The target is a NIPSNAP domain-containing protein.

Target sequence: MSQYQLRVYTLRSPEALVAYENIWSQHIPGMAKHRITTHGVWTVPAAPGSEEPQLYALVSYRDADDVQERLEAYLSSPEFRADMEGFDISQIVGVAESVLTPTADSPLR

Starting nanobody, numbered sequentially along its chain: QLQLVESGGGLVQAGGSMRLSCAASRNPFIPTMGWHRQAPGKQRELVAKILVSKTSYADSVKGRFTISRDNTKNTVYLQMNSLKVEDTAVYYCAASLVGARLSYWGQGTQVTVSS

Predicted starting complex, target first:
């Protein structure tokens, strides 16, 4: 059984979203080295009258792992730093998370 | 484990200014950093928070305190102006690796505002 986390990133612009999509494609194998599994990455366009679109990412951690420890190791890693090279982090204007517990019949457990 | 170390506290007269600093012992990406304070006999309360570049403040300090950060050093600052005796407290640096919920805490630094 796994511990699931939905991450929601709000980007300053559609251009920042495209750049961040590319960052996330690189993050997937790097996170896997740290026992963080990516189940999906989605985009949501900005609402009418807004320029702040979102990226959603669903990840999981092994049941026995400490989530903060795994995340700290990844965010300190050379692969994370390499992925983020050249990306302007001020383009991320919001970060939110939800801890998710699978239901009994969930395809992801 | 990520460690946070505050500096810059001390004694200041009312109306004065003071700048607090907090440095992380390691250099992970830290989306959220902030400051809480605890006055004698009171509960710890949020003072200011910065998510990457977006700031928020407690109503009691708006217009007087400014939070900023140096992302290259994982260092956060609190500039405190127009200090009041009521600002006397232990100030704690805090951080989060996953968003808005702060889960790493420093040891605290004393700020004392005398009349």
């Amino acid at each position: 059984m796994s511990q699931y986390q939905l991450r929601v990133y709000t980007l300053r612009s559609p251009e920042a979203l495209v750049a961040y999509e590319n960052i996330w494609s690189q993050h997937i194998p790097g996170m896997a080295k740290h026992r963080i599994t990516t189940h999906g990455v989605w985009t949501v366009p900005a609402a009418p009258g807004s320029e702040e679109p979102q990226l959603y990412a669903l990840v999981s951690y092994r049941d026995a792992d400490d989530v903060q420890e795994r995340l700290e190791a990844y965010l300190s890693s050379p692969e994370f730093r390499a992925d983020m090279e050249g990306f302007d982090i001020s383009q991320i204007v919001g970060v939110a998370e939800s801890v998710l517990t699978p239901t009994a019949d969930s395809p992801l457990r | 484990q990520l460690q946070l170390v505050e500096s810059g506290g001390g004694l200041v007269q009312a109306g004065g200014s003071m700048r607090l600093s907090c440095a992380a012992s390691r250099n992970p990406f830290i989306p959220t950093m902030g400051w809480h304070r605890q006055a004698p006999g009171k509960q710890r309360e949020l003072v200011a928070k910065i998510l990457v570049s977006k700031t928020s403040y407690a109503d009691s300090v708006k217009g007087r305190f400014t939070i900023s950060r140096d992302n290259t050093k994982n260092t956060v600052y609190l500039q405190m102006n127009s200090l009041k005796v009521e600002d006397t407290a232990v100030y704690y640096c805090a951080a989060s690796l996953v968003g808005a919920r702060l889960s790493y805490w420093g040891q605290g630094t004393q700020v004392t505002v005398s009349s």

All structures and binding effects here are computed predictions, not measurements.

Trial 1. Binder V98, in CDR3, rests against target L71 and E97. How does V98K compare with the starting design?

Prediction: It probably underperforms, and no reliable pose emerges. Lysine could pair with a glutamate, but may be too long for this site.

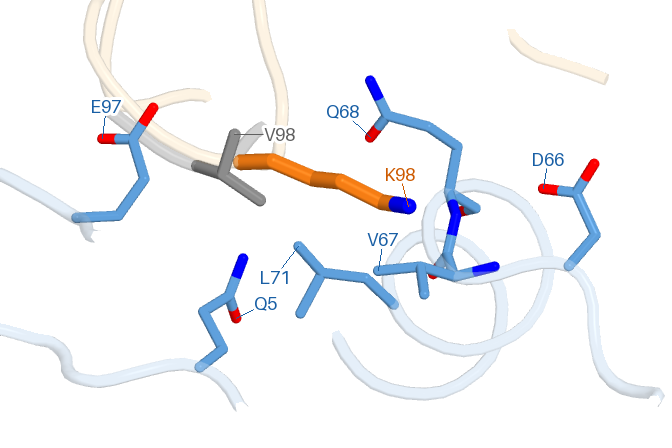
V98K laid onto the earlier pose, with the old side chain gray, the new one orange and target residues, including L71 and E97, blue. Only one of the repeated predictions is pictured each time, with dashes for its possible hydrogen bonds; the text counts only contacts that most of the models share.

Trial 2. Binder L97, in CDR3, lies against the target's helical L71, E72 and L75. What does L97M do to binding?

Prediction: It is expected to impair binding, and the binder's placement becomes uncertain. Flexible methionine may fit this helix less snugly than branched leucine.

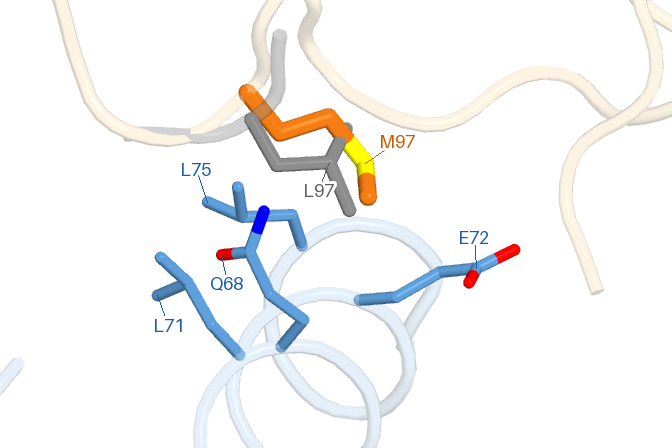
L97M beside target Q68, L71, E72 and L75.

Trial 3. Binder P28, in CDR1, touches target L75 and S76. Is P28H likely to gain or lose affinity?

Prediction: It is likely to lose affinity. Its contacts are unresolved, but proline's compact, rigid ring may help shape the loop.

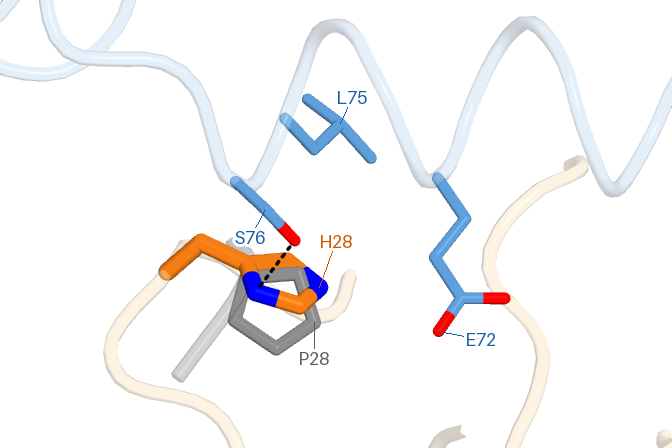
P28H near target E72, L75 and S76.

Trial 4. Is V98T, at the binder's contact with target L71 and E97, a neutral replacement?

Prediction: No, it is predicted to be beneficial and becomes the running best. T98 gives up target L71 but still touches E97 and now hydrogen-bonds to it. Elsewhere, binder P28 meets target E72, binder A100 meets target V95, and binder K54 hydrogen-bonds to the target's V93 backbone. Threonine probably suits the glutamate by offering a hydroxyl in a valine-like shape.

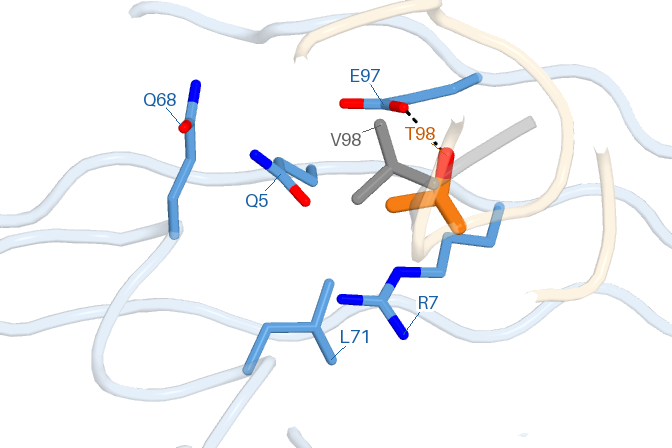
V98T with target Q5, R7, Q68, L71 and E97.

Trial 5. Binder F29, in CDR1, contacts target F80 and I89 and shares a backbone-to-backbone hydrogen bond with target L75. How does F29N compare with the running best?

Prediction: It probably underperforms by a wide margin, with no dependable pose. Small, polar asparagine seems a poor partner for this hydrophobic patch.

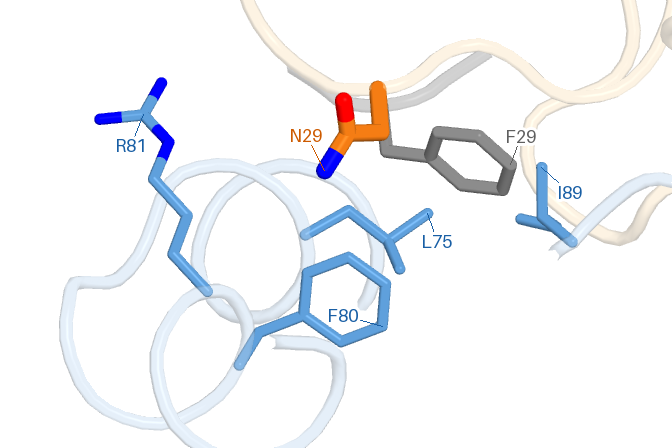
F29N laid onto the earlier pose, near target L75, F80, R81 and I89.

Trial 6. Binder F29 covers that patch, while S103, in CDR3, only grazes target Q68. What do F29I and S103L together do to binding?

Prediction: They are expected to impair it severely, leaving the interface unresolved. Isoleucine may not substitute for the aromatic ring, though either replacement could be responsible.

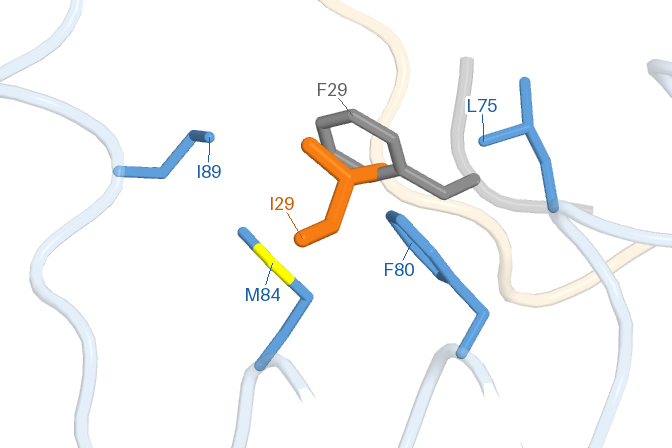
F29I with target L75, F80, M84 and I89.

Trial 7. Binder P28 touches target E72, L75 and S76, and binder R101, in CDR3, forms a salt bridge with target E97. Is P28V with R101T likely to gain or lose affinity?

Prediction: It is likely to lose affinity. V28 keeps target L75 and S76 but not E72, T101 hydrogen-bonds to target E97, and binder F29 loses its backbone bond. Both looser CDR1 packing and the missing charge could contribute.

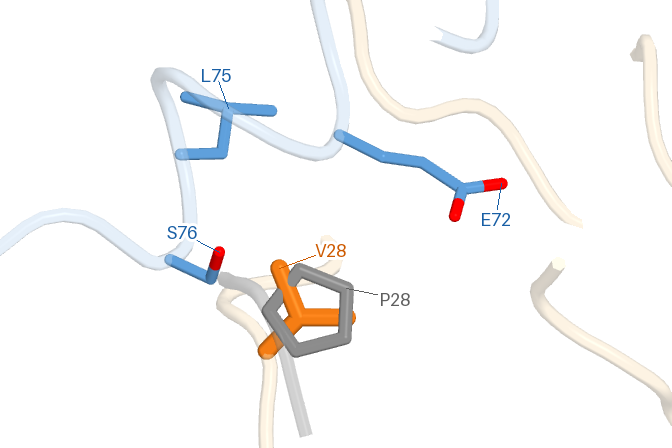
P28V beside target E72, L75 and S76.

Trial 8. Binder L97 lies on target L71, E72 and L75, while binder R101 pairs with target E97. Is L97V with R101Y neutral for binding?

Prediction: No, it is modelled as highly detrimental, and the binder cannot be placed reliably. Valine's shorter reach, the removal of arginine's charge, or both may be the cause.

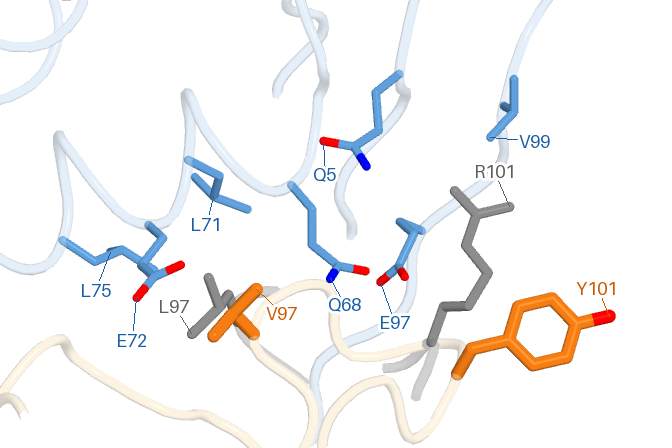
L97V and R101Y with target residues including L71, E72, L75 and E97.

Trial 9. Binder R26, in CDR1, forms a salt bridge with target E72, and binder Y104, in CDR3, leans on target Q68. How does R26L with Y104T compare with the running best?

Prediction: It probably falls far short. T104 hydrogen-bonds to target Q68, but L26 finds no lasting partner, and the contacts gained by binder P28, K54 and A100 in trial 4 disappear. Losing the charge pair or the aromatic ring may unsettle the wider interface.

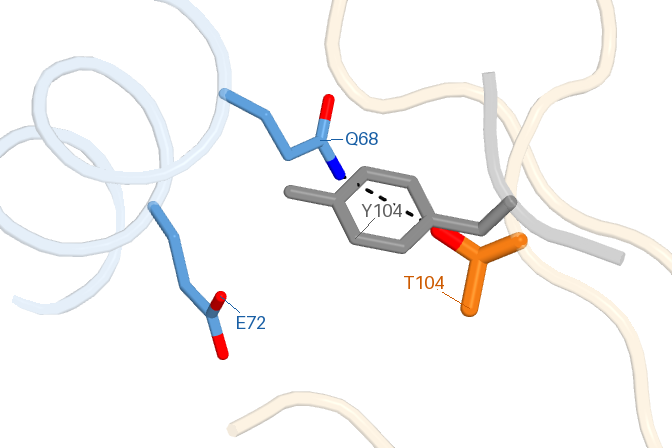
Y104T near target Q68 and E72.

Trial 10. Binder R26 pairs with target E72, on the helix that binder L97 also touches. What do R26N and L97F do to binding?

Prediction: They are expected to impair it. N26 only brushes target E72, while F97 keeps leucine's partners and adds a backbone hydrogen bond to target Q68. Binder P31 reaches target L75, and binder V52 and S53 engage target I92. However, binder P28 leaves target E72 and L75, and binder K54 loses its hydrogen bond. The new contacts apparently do not repay these losses and the missing salt bridge.

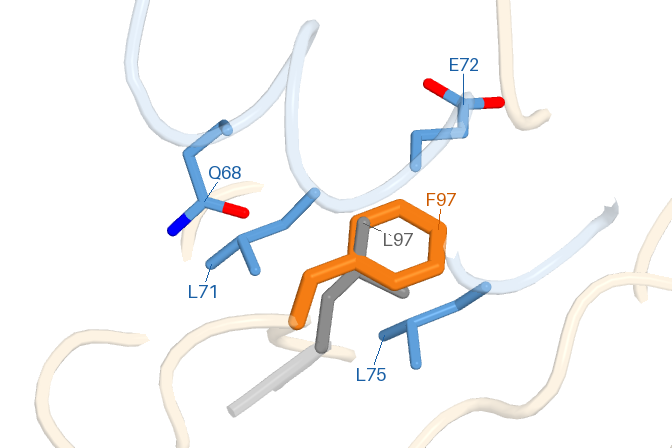
L97F beside target Q68, L71, E72 and L75.

Trial 11. Binder A100, in CDR3, sits on the target's strand at V95 and A96. Is A100N likely to gain or lose affinity?

Prediction: Likely neither, so it is not carried forward. N100 keeps target A96, leaves V95 and hydrogen-bonds to the E97 backbone. Binder R101 adds packing against target E97, while binder K54 loses its hydrogen bond. Gains and losses plausibly cancel.

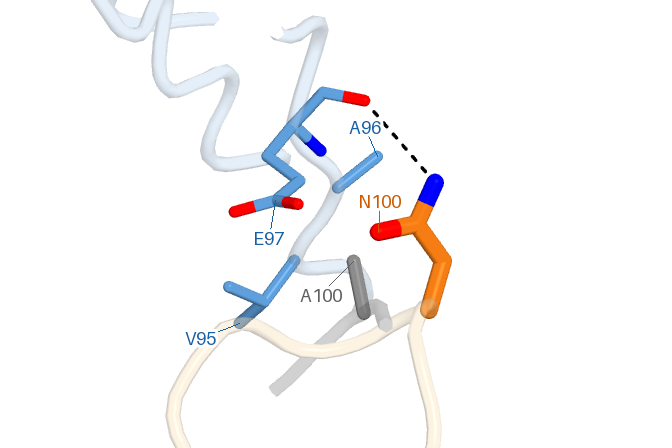
A100N along target V95, A96 and E97.

Trial 12. Binder T98 hydrogen-bonds to target E97, and binder G99 skims target V95. Is T98H with G99I neutral for binding?

Prediction: No, it is predicted to be strongly detrimental, and no trustworthy pose is found. Added bulk may crowd CDR3, or the loop may need glycine's flexibility.

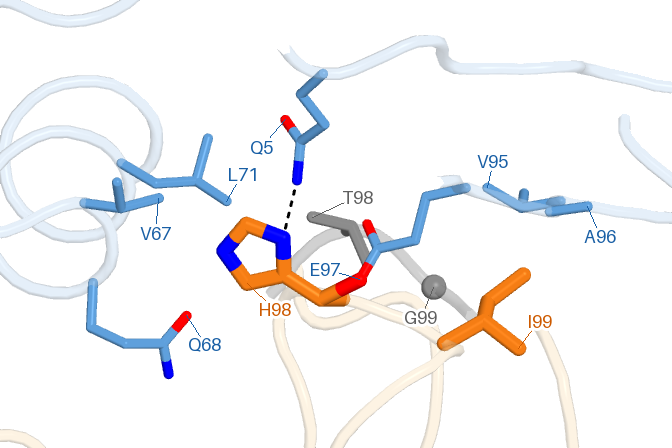
T98H and G99I with target residues including L71, V95 and E97.

Trial 13. Binder V52, in CDR2, touches target I89, and binder A100 touches target V95 and A96. How does V52L with A100L compare with the running best?

Prediction: It probably matches it, and is not kept. L52 adds target I92 and L100 adds target E97. Binder S53 meets target S90, and binder T98 gains a backbone hydrogen bond to target R7. Binder L51, however, lifts off target G94 and V95, which may offset the gains.

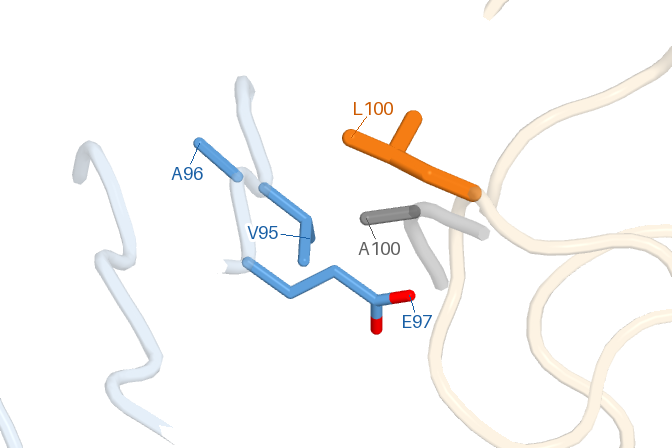
A100L along target V95, A96 and E97.

Trial 14. Binder P28 rests on target E72, L75 and S76. What does P28V alone do to binding?

Prediction: It is expected to impair binding. V28 again loses target E72, although binder Y104 now hydrogen-bonds to that glutamate. With histidine also unfavorable, proline's particular shape probably matters.

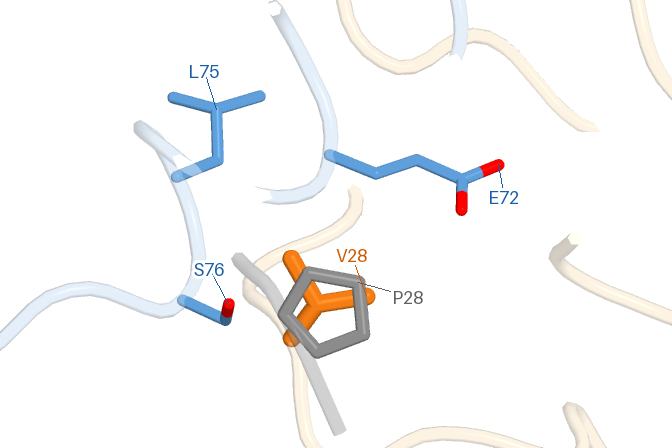
P28V with target E72, L75 and S76.

Trial 15. In CDR2, binder V52 touches target I89, while binder K54 lies against target V93 and hydrogen-bonds to its backbone. Is V52Y with K54R likely to gain or lose affinity?

Prediction: It is likely to gain a great deal, and becomes the running best. Y52 spans target I89 and I92, and R54 stays against target V93 without the hydrogen bond. Tyrosine may cover the isoleucines more fully, but leucine reached both in trial 13 without a net gain. Contacts alone therefore do not explain the result, and neither replacement can take sole credit.

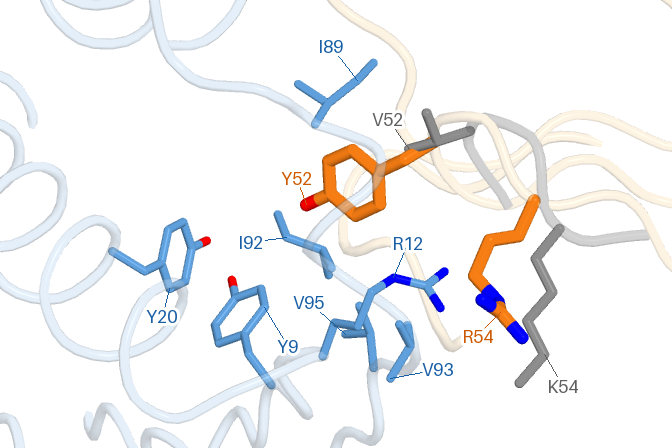
V52Y and K54R with target residues including I89, I92 and V93.

Trial 16. Binder F29 now touches target F80 and retains its backbone bond to target L75. Is F29I alone neutral for binding?

Prediction: No, it is modelled as detrimental. I29 makes no stable contact, binder R26 loses its salt bridge, and binder P28 leaves target E72 and L75. Binder L51, S53 and R54 gain contacts with target V93, R12 and E52, respectively. This shift suggests that phenylalanine anchors CDR1.

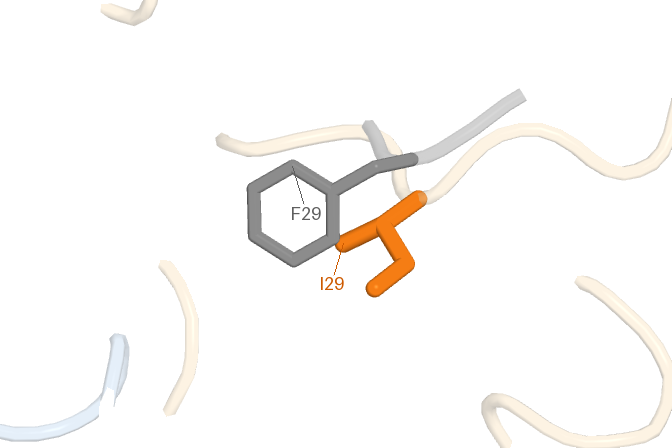
F29I with the old binder laid onto the new pose and no target residue close enough to draw.

Trial 17. Binder R26 lies against target E72 and forms a salt bridge with it. How does R26K compare with the running best?

Prediction: It probably matches it, and arginine stays. K26 loses the packing but keeps the salt bridge, suggesting that charge matters most here.

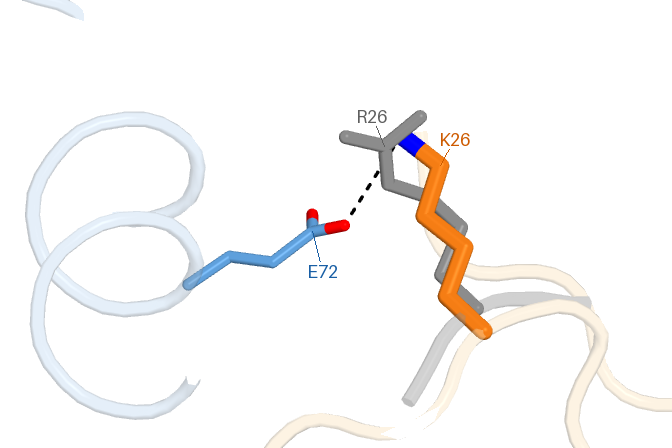
R26K beside target E72.

The overall best comes from trial 15 and carries V52Y, K54R and V98T. It is predicted to bind far better than the start, with a confidently modelled interface.

Final sequence: QLQLVESGGGLVQAGGSMRLSCAASRNPFIPTMGWHRQAPGKQRELVAKILYSRTSYADSVKGRFTISRDNTKNTVYLQMNSLKVEDTAVYYCAASLTGARLSYWGQGTQVTVSS

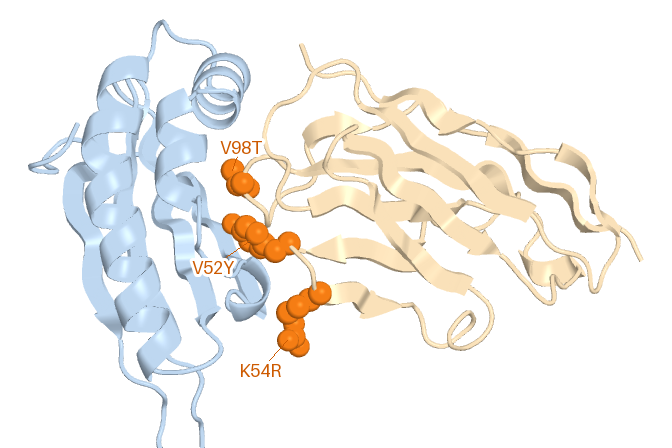
The final complex, with the target pale blue, the binder pale orange and side chains that differ from the start as orange spheres.

Against the target's helices, the predictions favor a binder with a positive charge at 26 for target E72, proline at 28, phenylalanine at 29 for target F80, and leucine at 97 for target L71 and L75. Toward target E97, they favor a small hydrogen-bonding threonine at binder position 98, with R101 retained, though it is never replaced alone. In CDR2, they favor Y52 and R54 together over target I89, I92 and V93. Binder position 100 appears tolerant.

The predictions argue against replacing binder P28 or F29, reshaping L97, adding bulk around 98 and 99, or giving up the salt bridges. Extra contacts in one place do not assure better predicted binding when others are lost.